Editing a minibinder against a P/Homo B domain-containing protein

The target was a P/Homo B domain-containing protein from Betaproteobacteria.

Target sequence: MKIRTAAALMVSLGMASSAVAASFSYSGPPVPIPEAADLSGANPGAQVGAPITVSGLTQPVGKVVISIDGTACTDAPGATTVGIDHTFVSDLVLTLRAPDGTEVVIGQWADGGGNNLCQVVFDDAEAAQLLTVPSVNAPFTGRYRPFSPLSAFAGRPANGTWTLLAQDFFSEDTGSIRAWSIDITSAQASAPTPVPTLSEWALIGLSSLMAAIAVARVRRRQH

Starting binder sequence: NDDDEEIMMKILFLMAMIKKLQFVLKKLDDDGDDDDEKKKKKEKIEKMLKSKEEQLIKLMMMMQ

Predicted complex (target, then binder):
């Protein structure tokens, strides 16, 4: 049996550390977040966004980290020194949109009840989620794992418009997006894609074949 | 899995609504003065809260 194999095509993947992260900050005016029409959750306010234009990166996204900023943290309603002022932050769904249109929900209704997000970092490396923080600890601050992983952006185009989106799903409370930033670490250039070894290709192929045979045999036995 | 994920998202949404409705009721109770309009609002919110709690229970039973 002649095994003409890709094993001689074993290509090392250069798994070097990411390049230095580039940081970009929102510099526009406060973006008001319209409240929902009622308390049902079915009639949310208009979704709004605060865009950051990213340029000058030469590689796709390696890693993304998001910060809801702030210069002085307070739970005061309408505070101008916090990254998002809102009188009940659990009303909000926060979403990050990439230049190619990919969206990741980073905060969804389970962010603690109470006022304001200030100096909050969303990083996939963190263990705890913001929703575990009691309301008495407002204004909410610290480092948290996002609701959905930011690694969904890995390998996608980095340059272009990144938008922090907010939508308010319940009436009675209001707020604004005031300050946020994005840190983008680029993937290392020109690393060859790893090619599985011969035994890895053989295992993948054998496992797939065995699964197909098992399915076919089960179906035949049922007749 | 997709069905379980969808049900879990509905559960999280209902929990958020219940938390918000409880908060609004607490604000109305703390406001002090009860006129007819405030009583109507409290009754409406209490009805919504009961309805959403029943929906939550039904969804949680579907996960069993």

All structures and binding effects described here were predicted by computation, and none was measured.

The first mutant was K19N, in the binder's first helix, where K19 lay against target F88. Compared with the starting design, which served as the reference, K19N likely left complex formation unaffected, according to the prediction. The pose shifted, and N19 only grazed target F88, S90 and their neighbors. The lysine's contact appeared dispensable, and the reference stayed as it was.

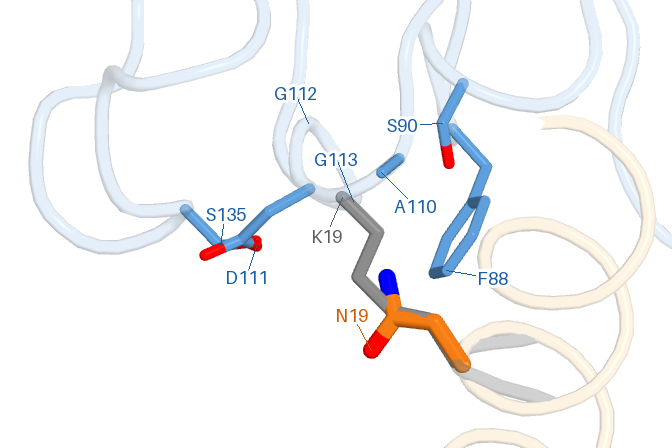
K19N near target F88, S90 and A110, with the old binder laid onto the new pose, the old side chain in gray, the new one in orange and target residues in blue. The close-ups each come from a single predicted structure, whose polar contacts are dashed; the text counts only contacts that most of the models share.

M17T+K19N combined that edit with another in the first helix, where M17 touched target S40 and F170. Against the target, this mutant was predicted to perform better than the reference, and it became the new reference. In a shifted pose, T17 kept the contact with F170 and N19 hydrogen-bonded to target S90. Binder K52 gained a hydrogen bond to the backbone of target S40, while binder V24 lost touch with target E172. Since K19N alone had been neutral, the gain seemed to need M17T, alone or in partnership. The shorter threonine may have left room for K52 to reach S40.

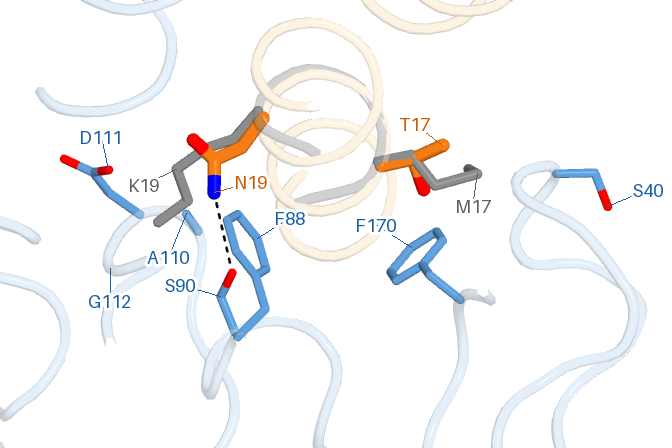
M17T+K19N near target S40, S90 and F170, with the old binder laid onto the new pose.

K20F+K41Q replaced two binder lysines. K20, in the first helix, lay against target L39, F88 and F170, formed salt bridges with D91 and D173, and hydrogen-bonded to the backbone of S171. K41, in the second helix, formed a salt bridge with target E172. The prediction flagged a possible large affinity loss, and the mutant was dropped. No reliable pose emerged. Removing positive charge opposite these acidic residues was a plausible cause, though the two edits could not be separated.

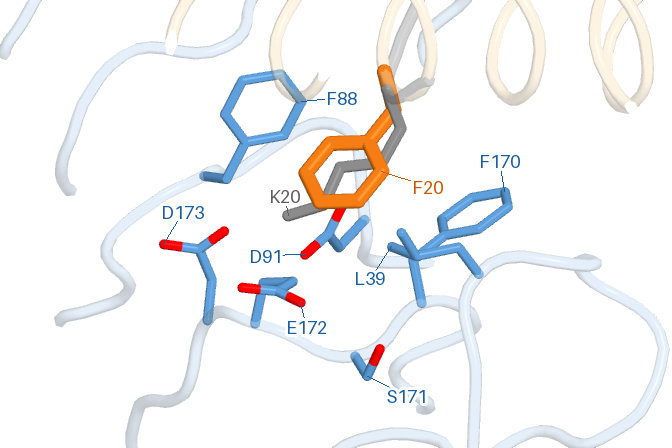
K20F laid onto the earlier design's pose, among target L39, F88, D91, F170 and D173.

D4E lengthened an acidic side chain near the start of the first helix, where D4 had no consistent contact with the target. With this edit, binding was expected to stay level with the reference. E4 made no consistent contact either, as might be expected of a conservative change away from the interface. It was not kept.

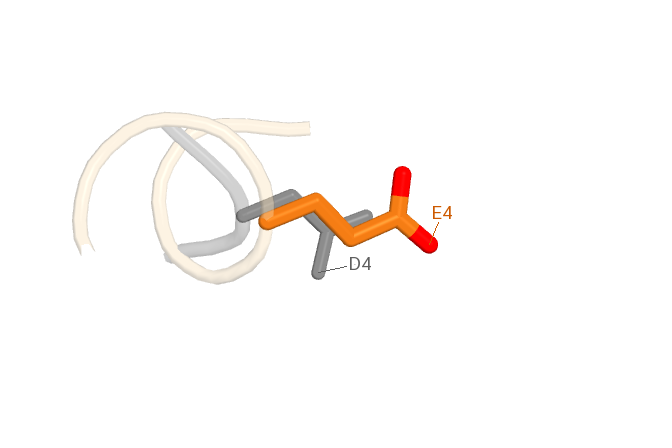
D4E, with no target residue close enough to be drawn.

K52Y put an aromatic ring in the second helix, in place of the lysine that hydrogen-bonded to the backbone of target S40. Predicted binding of this mutant was greatly diminished, and it was set aside. The complex could not be modelled with confidence. A flexible lysine can bring its amine to a backbone carbonyl, and the rigid tyrosine probably could not reproduce that geometry.

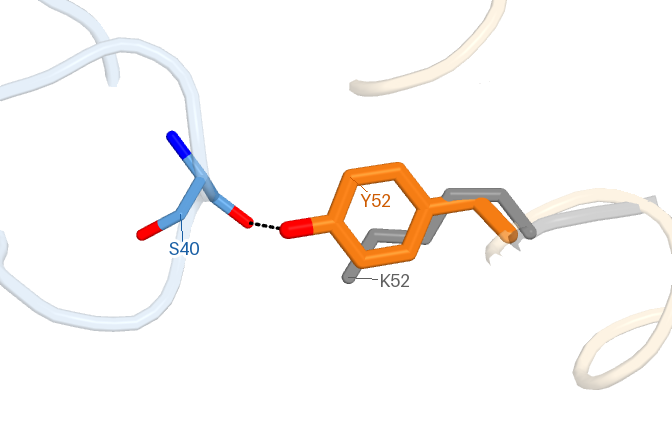
K52Y beside target S40.

A16G+M60F edited both helices. Binder A16 lightly brushed target S90, W109, A110 and F170, and binder M60 rested against target I213. In the prediction, the pair likely disfavored complex formation, and strongly so. It gave no trustworthy pose and was discarded. Glycine may have loosened the first helix, or phenylalanine may have fitted poorly at position 60, but neither edit was tried alone.

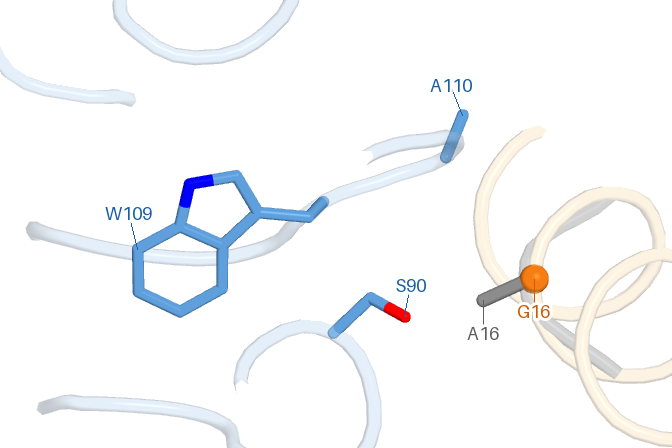
A16G laid onto the earlier design's pose, near target S90, W109 and A110.

K20A cut back the binder lysine that ran past target L39, F88 and F170 to reach D91 and D173. Against the target, the mutant was predicted to perform far worse than the reference, which was retained. No dependable pose was found. This single edit showed that K20 mattered in its own right, presumably because a methyl group offered neither the charge for the aspartates nor the length to lie along the hydrophobic residues.

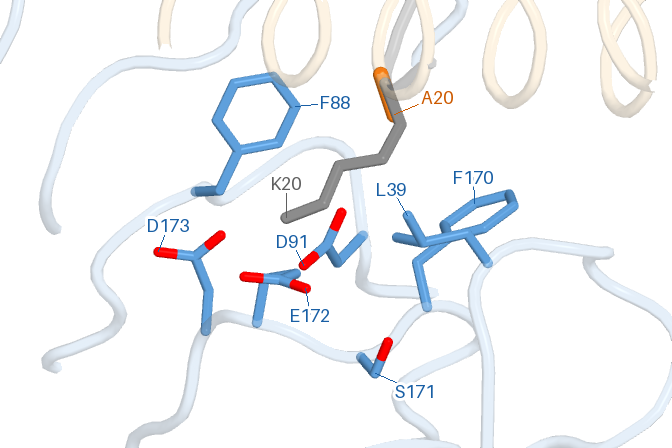
K20A laid onto the earlier design's pose, with target F88, D91, F170 and D173.

K20S placed a small polar side chain at the same site, where the lysine bridged target D91 and D173 and bonded to the S171 backbone. The flag was for a possible large loss of predicted affinity, and the edit was dropped. The binder's placement was again uncertain. A short, neutral hydroxyl was apparently no substitute for a charged amine on a long chain.

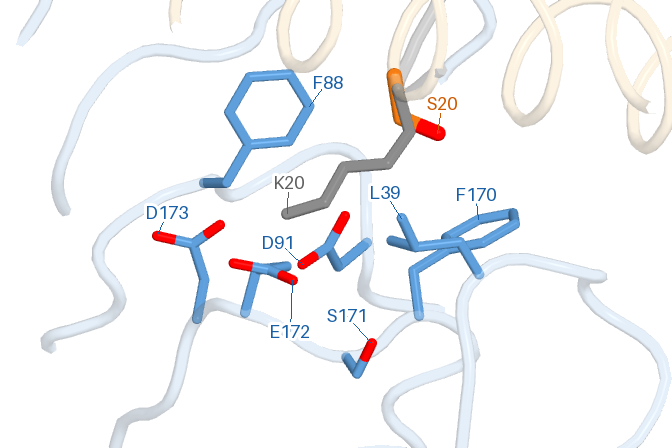
K20S laid onto the earlier design's pose, with target D91, S171 and D173.

M15K introduced a charge into the first helix, where M15 lay against target A110. With this edit, binding was expected to increase relative to the reference, and M15K was carried forward alongside M17T+K19N. K15 scarcely touched A110, so the contacts did not explain the gain. The position may have been exposed enough to water to suit a charged residue better than a hydrophobic one.

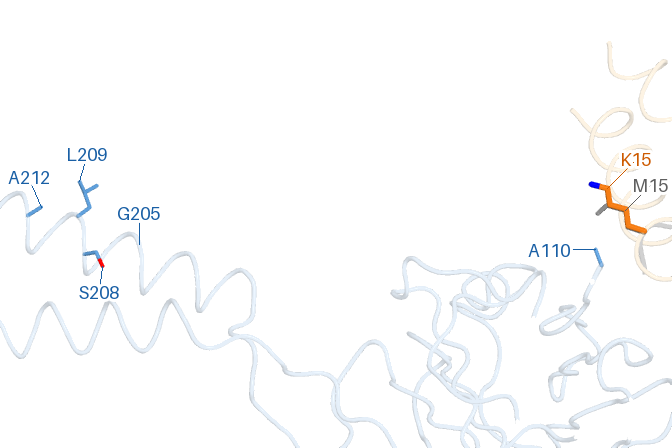
M15K with target A110, G205, S208, L209 and A212.

K15Y exchanged that new lysine, with its faint contact to target A110, for an aromatic residue. Predicted binding of the mutant was diminished, so K15 stayed. Y15 settled against A110, and binder N19 gained a hydrogen bond to the A110 backbone. These added contacts did not account for the decline, although it fitted the idea that position 15 preferred a charged side chain.

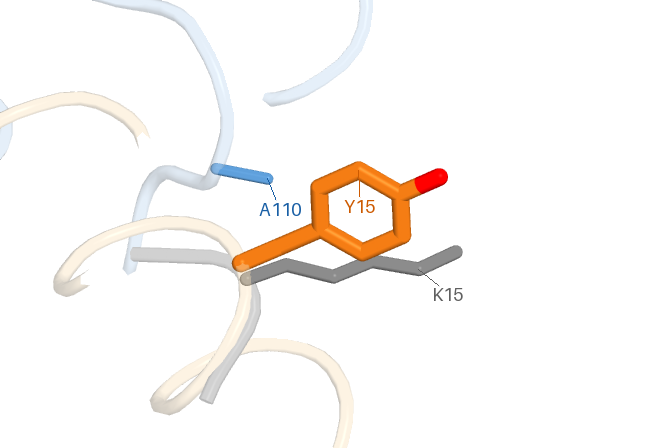
K15Y beside target A110.

L21Q made a first-helix position polar, where L21 had a hydrophobic contact with target L39. As modelled, L21Q likely favored complex formation, and it joined the reference. Q21 hydrogen-bonded to the backbone of L39. Binder K20, V24, I45 and M48 also contacted that leucine, so a bond to its main chain may have been worth more than additional hydrophobic cover.

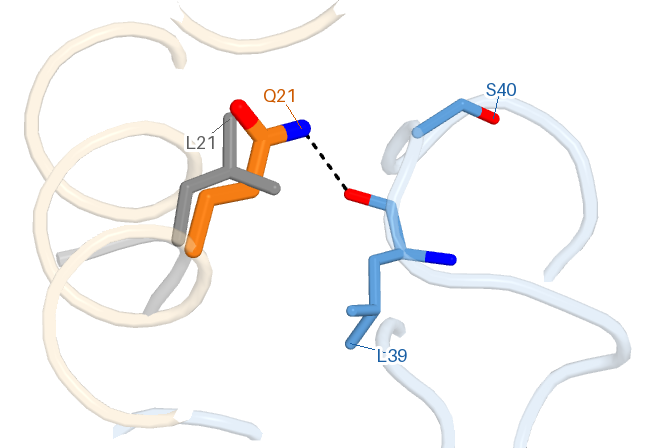
L21Q beside target L39 and S40.

T17I+K52R changed binder T17, which touched target F170, and binder K52, which bonded to the backbone of target S40. Against the target, the mutant was predicted to perform worse than the reference, and it was not kept. I17 contacted both S40 and F170, as methionine had, while R52 made no lasting contact. Binder F13 lost target F169 and F170, and binder A16 traded target A110 for F170. Keeping the charge at position 52 had not preserved the hydrogen bond. Either the larger residue at 17 or the arginine could have disturbed the fit.

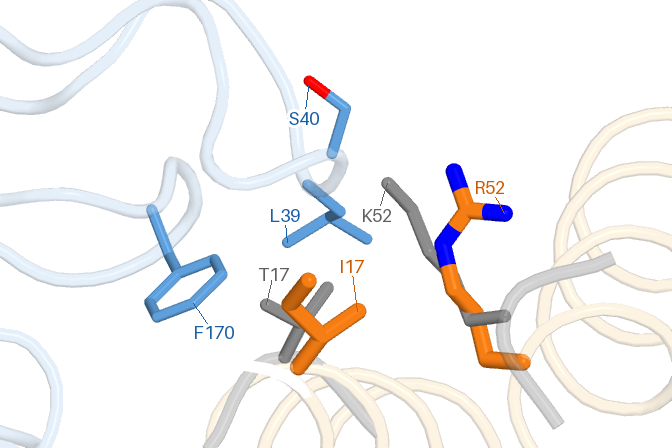
T17I+K52R near target L39, S40 and F170.

L12K+K52H altered binder L12, which sat against target Q108, A110 and F147, together with K52, the partner of the target S40 backbone. The prediction flagged a possible large affinity loss, and the reference was unchanged. K12 only skimmed F147, and H52 touched S40 without the hydrogen bond. Binder F13 and A16 picked up target W109, but F13 lost F169 and F170, and A16 lost A110. Both the charge on a hydrophobic patch and the missing backbone bond may have contributed.

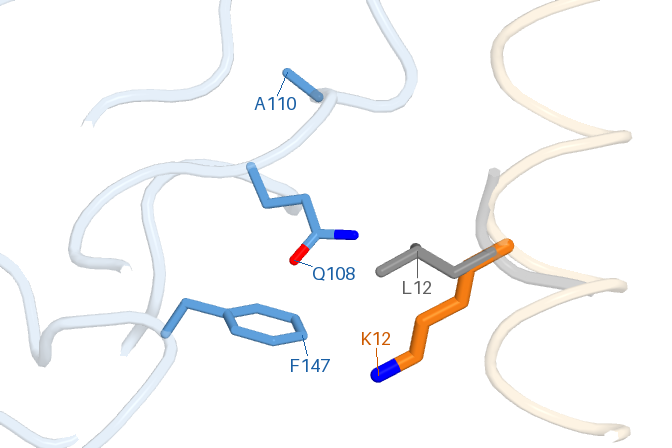
L12K with target Q108, A110 and F147.

F13Y+I45M edited one residue in each helix. Binder F13 nestled against target G41, F169 and F170, and binder I45 touched target L39. With both edits, binding was expected to fall far below the reference, and they were discarded. Y13 kept G41 and hydrogen-bonded to the target S40 backbone, but left both phenylalanines. M45 still touched L39. Binder A16 lost target A110, and binder V24 lost target E172, a contact it had regained in the reference. The hydroxyl may have drawn the ring away from its aromatic partners, though I45M could not be ruled out.

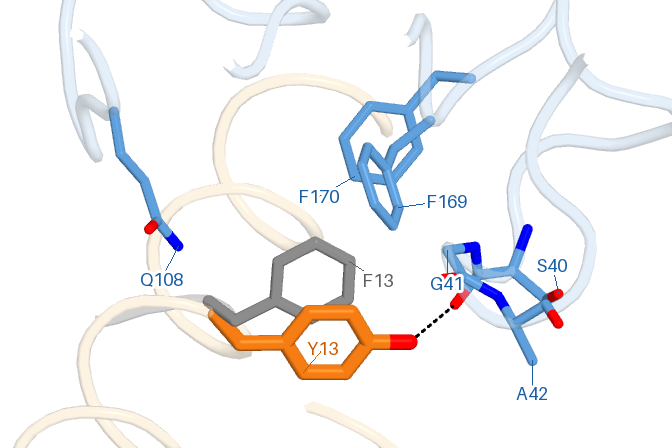
F13Y among target S40, G41, F169 and F170.

K20H put an imidazole in place of the binder lysine, which still contacted target L39, F88 and F170 and formed salt bridges with D91 and D173. Predicted binding of the mutant was sharply diminished, and K20 was retained. No convincing pose was obtained. Histidine is shorter than lysine and mostly uncharged at neutral pH, so it probably could not satisfy the aspartates.

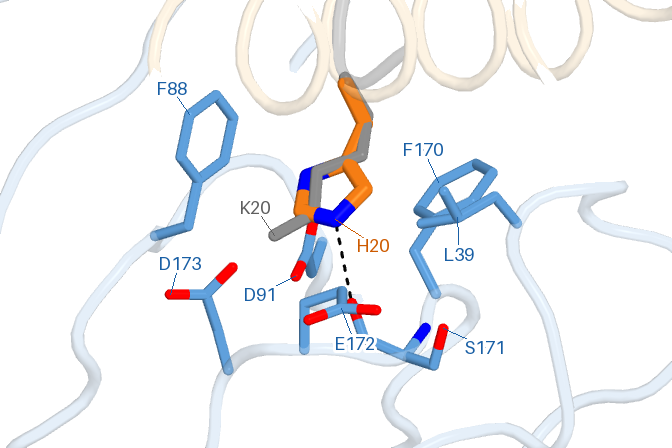
K20H laid onto the earlier design's pose, with target F88, D91, F170 and D173.

K15V placed a small, branched hydrophobic residue where binder K15 grazed target A110. According to the prediction, K15V likely disfavored complex formation, and it was dropped. The pose shifted, V15 rested on A110, and binder N19 again bonded to the A110 backbone. Methionine, tyrosine and valine had each made closer contact than lysine and each fared worse, which suggested that charge or solvation mattered more here than covering A110.

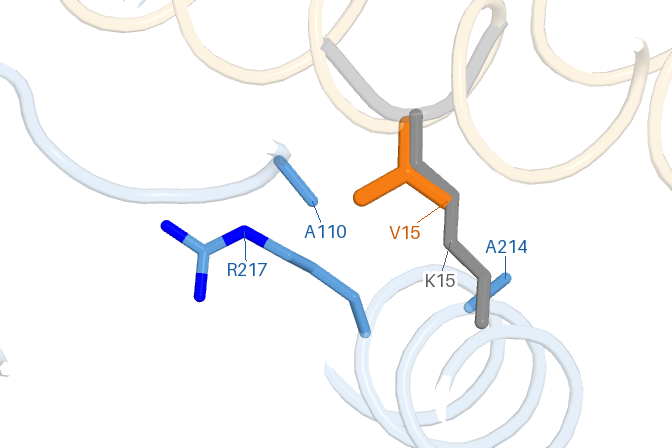
K15V with target A110, A214 and R217, with the old binder laid onto the new pose.

A16W greatly enlarged a first-helix side chain that sat against target A110. Against the target, this mutant was predicted to perform worse than the reference, and it was not adopted. W16 hydrogen-bonded to the backbones of target S90 and W109 and contacted V93, A110, F169 and F170. However, the pose shifted, binder F13 lost F169 and F170, and binder M48 lost target S40. The indole seemed to have won its contacts by displacing F13.

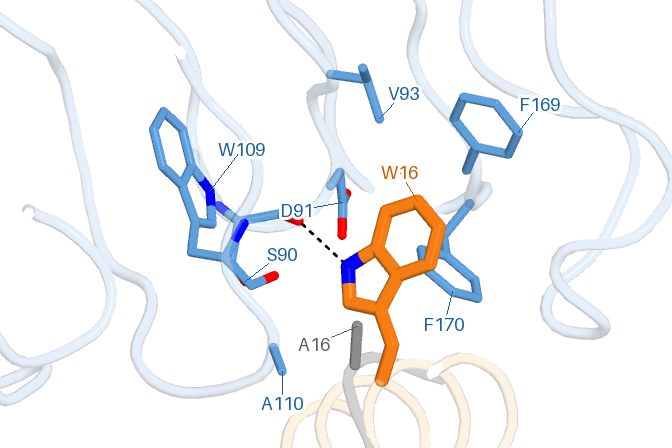
A16W among target S90, V93, W109, A110, F169 and F170.

K20Y offered a ring and a hydroxyl in place of the binder lysine that passed target F88 and F170 and paired with D91 and D173. The flag was for a possible large loss of predicted affinity, and the edit was not kept. The pose could not be established. Tyrosine might have suited the aromatic neighbors, but like the other replacements it lacked the full positive charge that the site seemed to require.

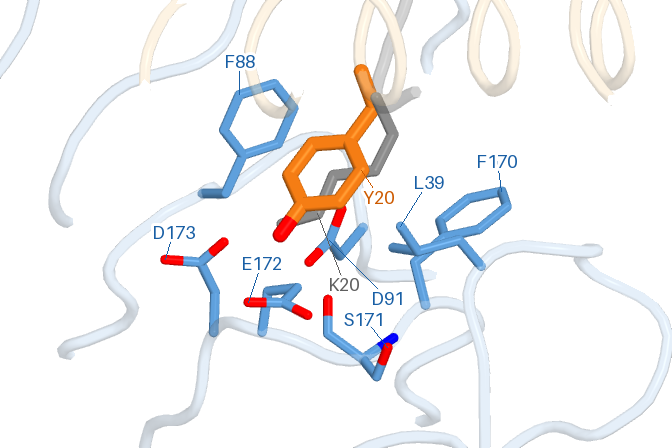
K20Y laid onto the earlier design's pose, with target F88, D91, F170 and D173.

The best design overall carried M15K+M17T+K19N+L21Q. It was predicted to bind far better than the starting design, and its interface was modelled with confidence.

Final binder sequence: NDDDEEIMMKILFLKATINKQQFVLKKLDDDGDDDDEKKKKKEKIEKMLKSKEEQLIKLMMMMQ

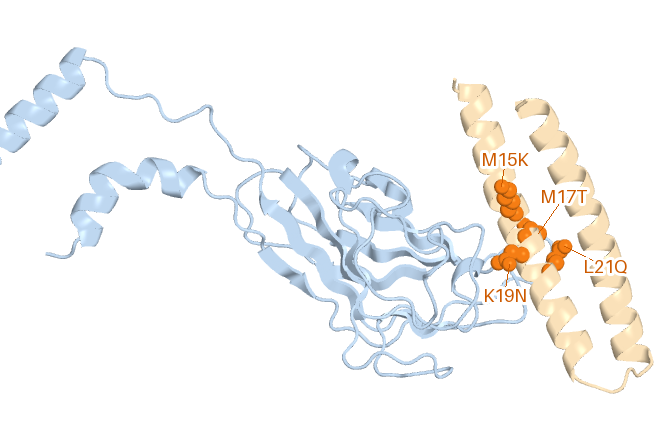
The whole final complex, with the target in pale blue, the binder in pale orange and the side chains that differ from the start as orange spheres.

On this largely loop-built target surface, the predictions most clearly favored a long, positively charged side chain at binder position 20, lying along target L39, F88 and F170 and reaching D91 and D173. They also favored lysine at binder position 52 and glutamine at 21, bonded to the backbones of target S40 and L39 respectively. Hydrophobic contact came from binder M9 and L12 on target F147, F13 on F169 and F170, F23 on F88, and V24, I45 and M48 around L39, while binder K41 paired with target E172. These positions were either left unedited or edited only in pairs, so their individual worth remained uncertain.

Elsewhere on the binder, the predictions favored alanine over tryptophan at 16, threonine at 17 in the company of N19, and lysine over methionine, tyrosine or valine at 15. They argued against replacing K20 or K52, and against adding bulk merely to gain contacts. Every posed mutant in which position 13 lost target F169 and F170 fared worse, so the predictions favored keeping that aromatic cluster intact.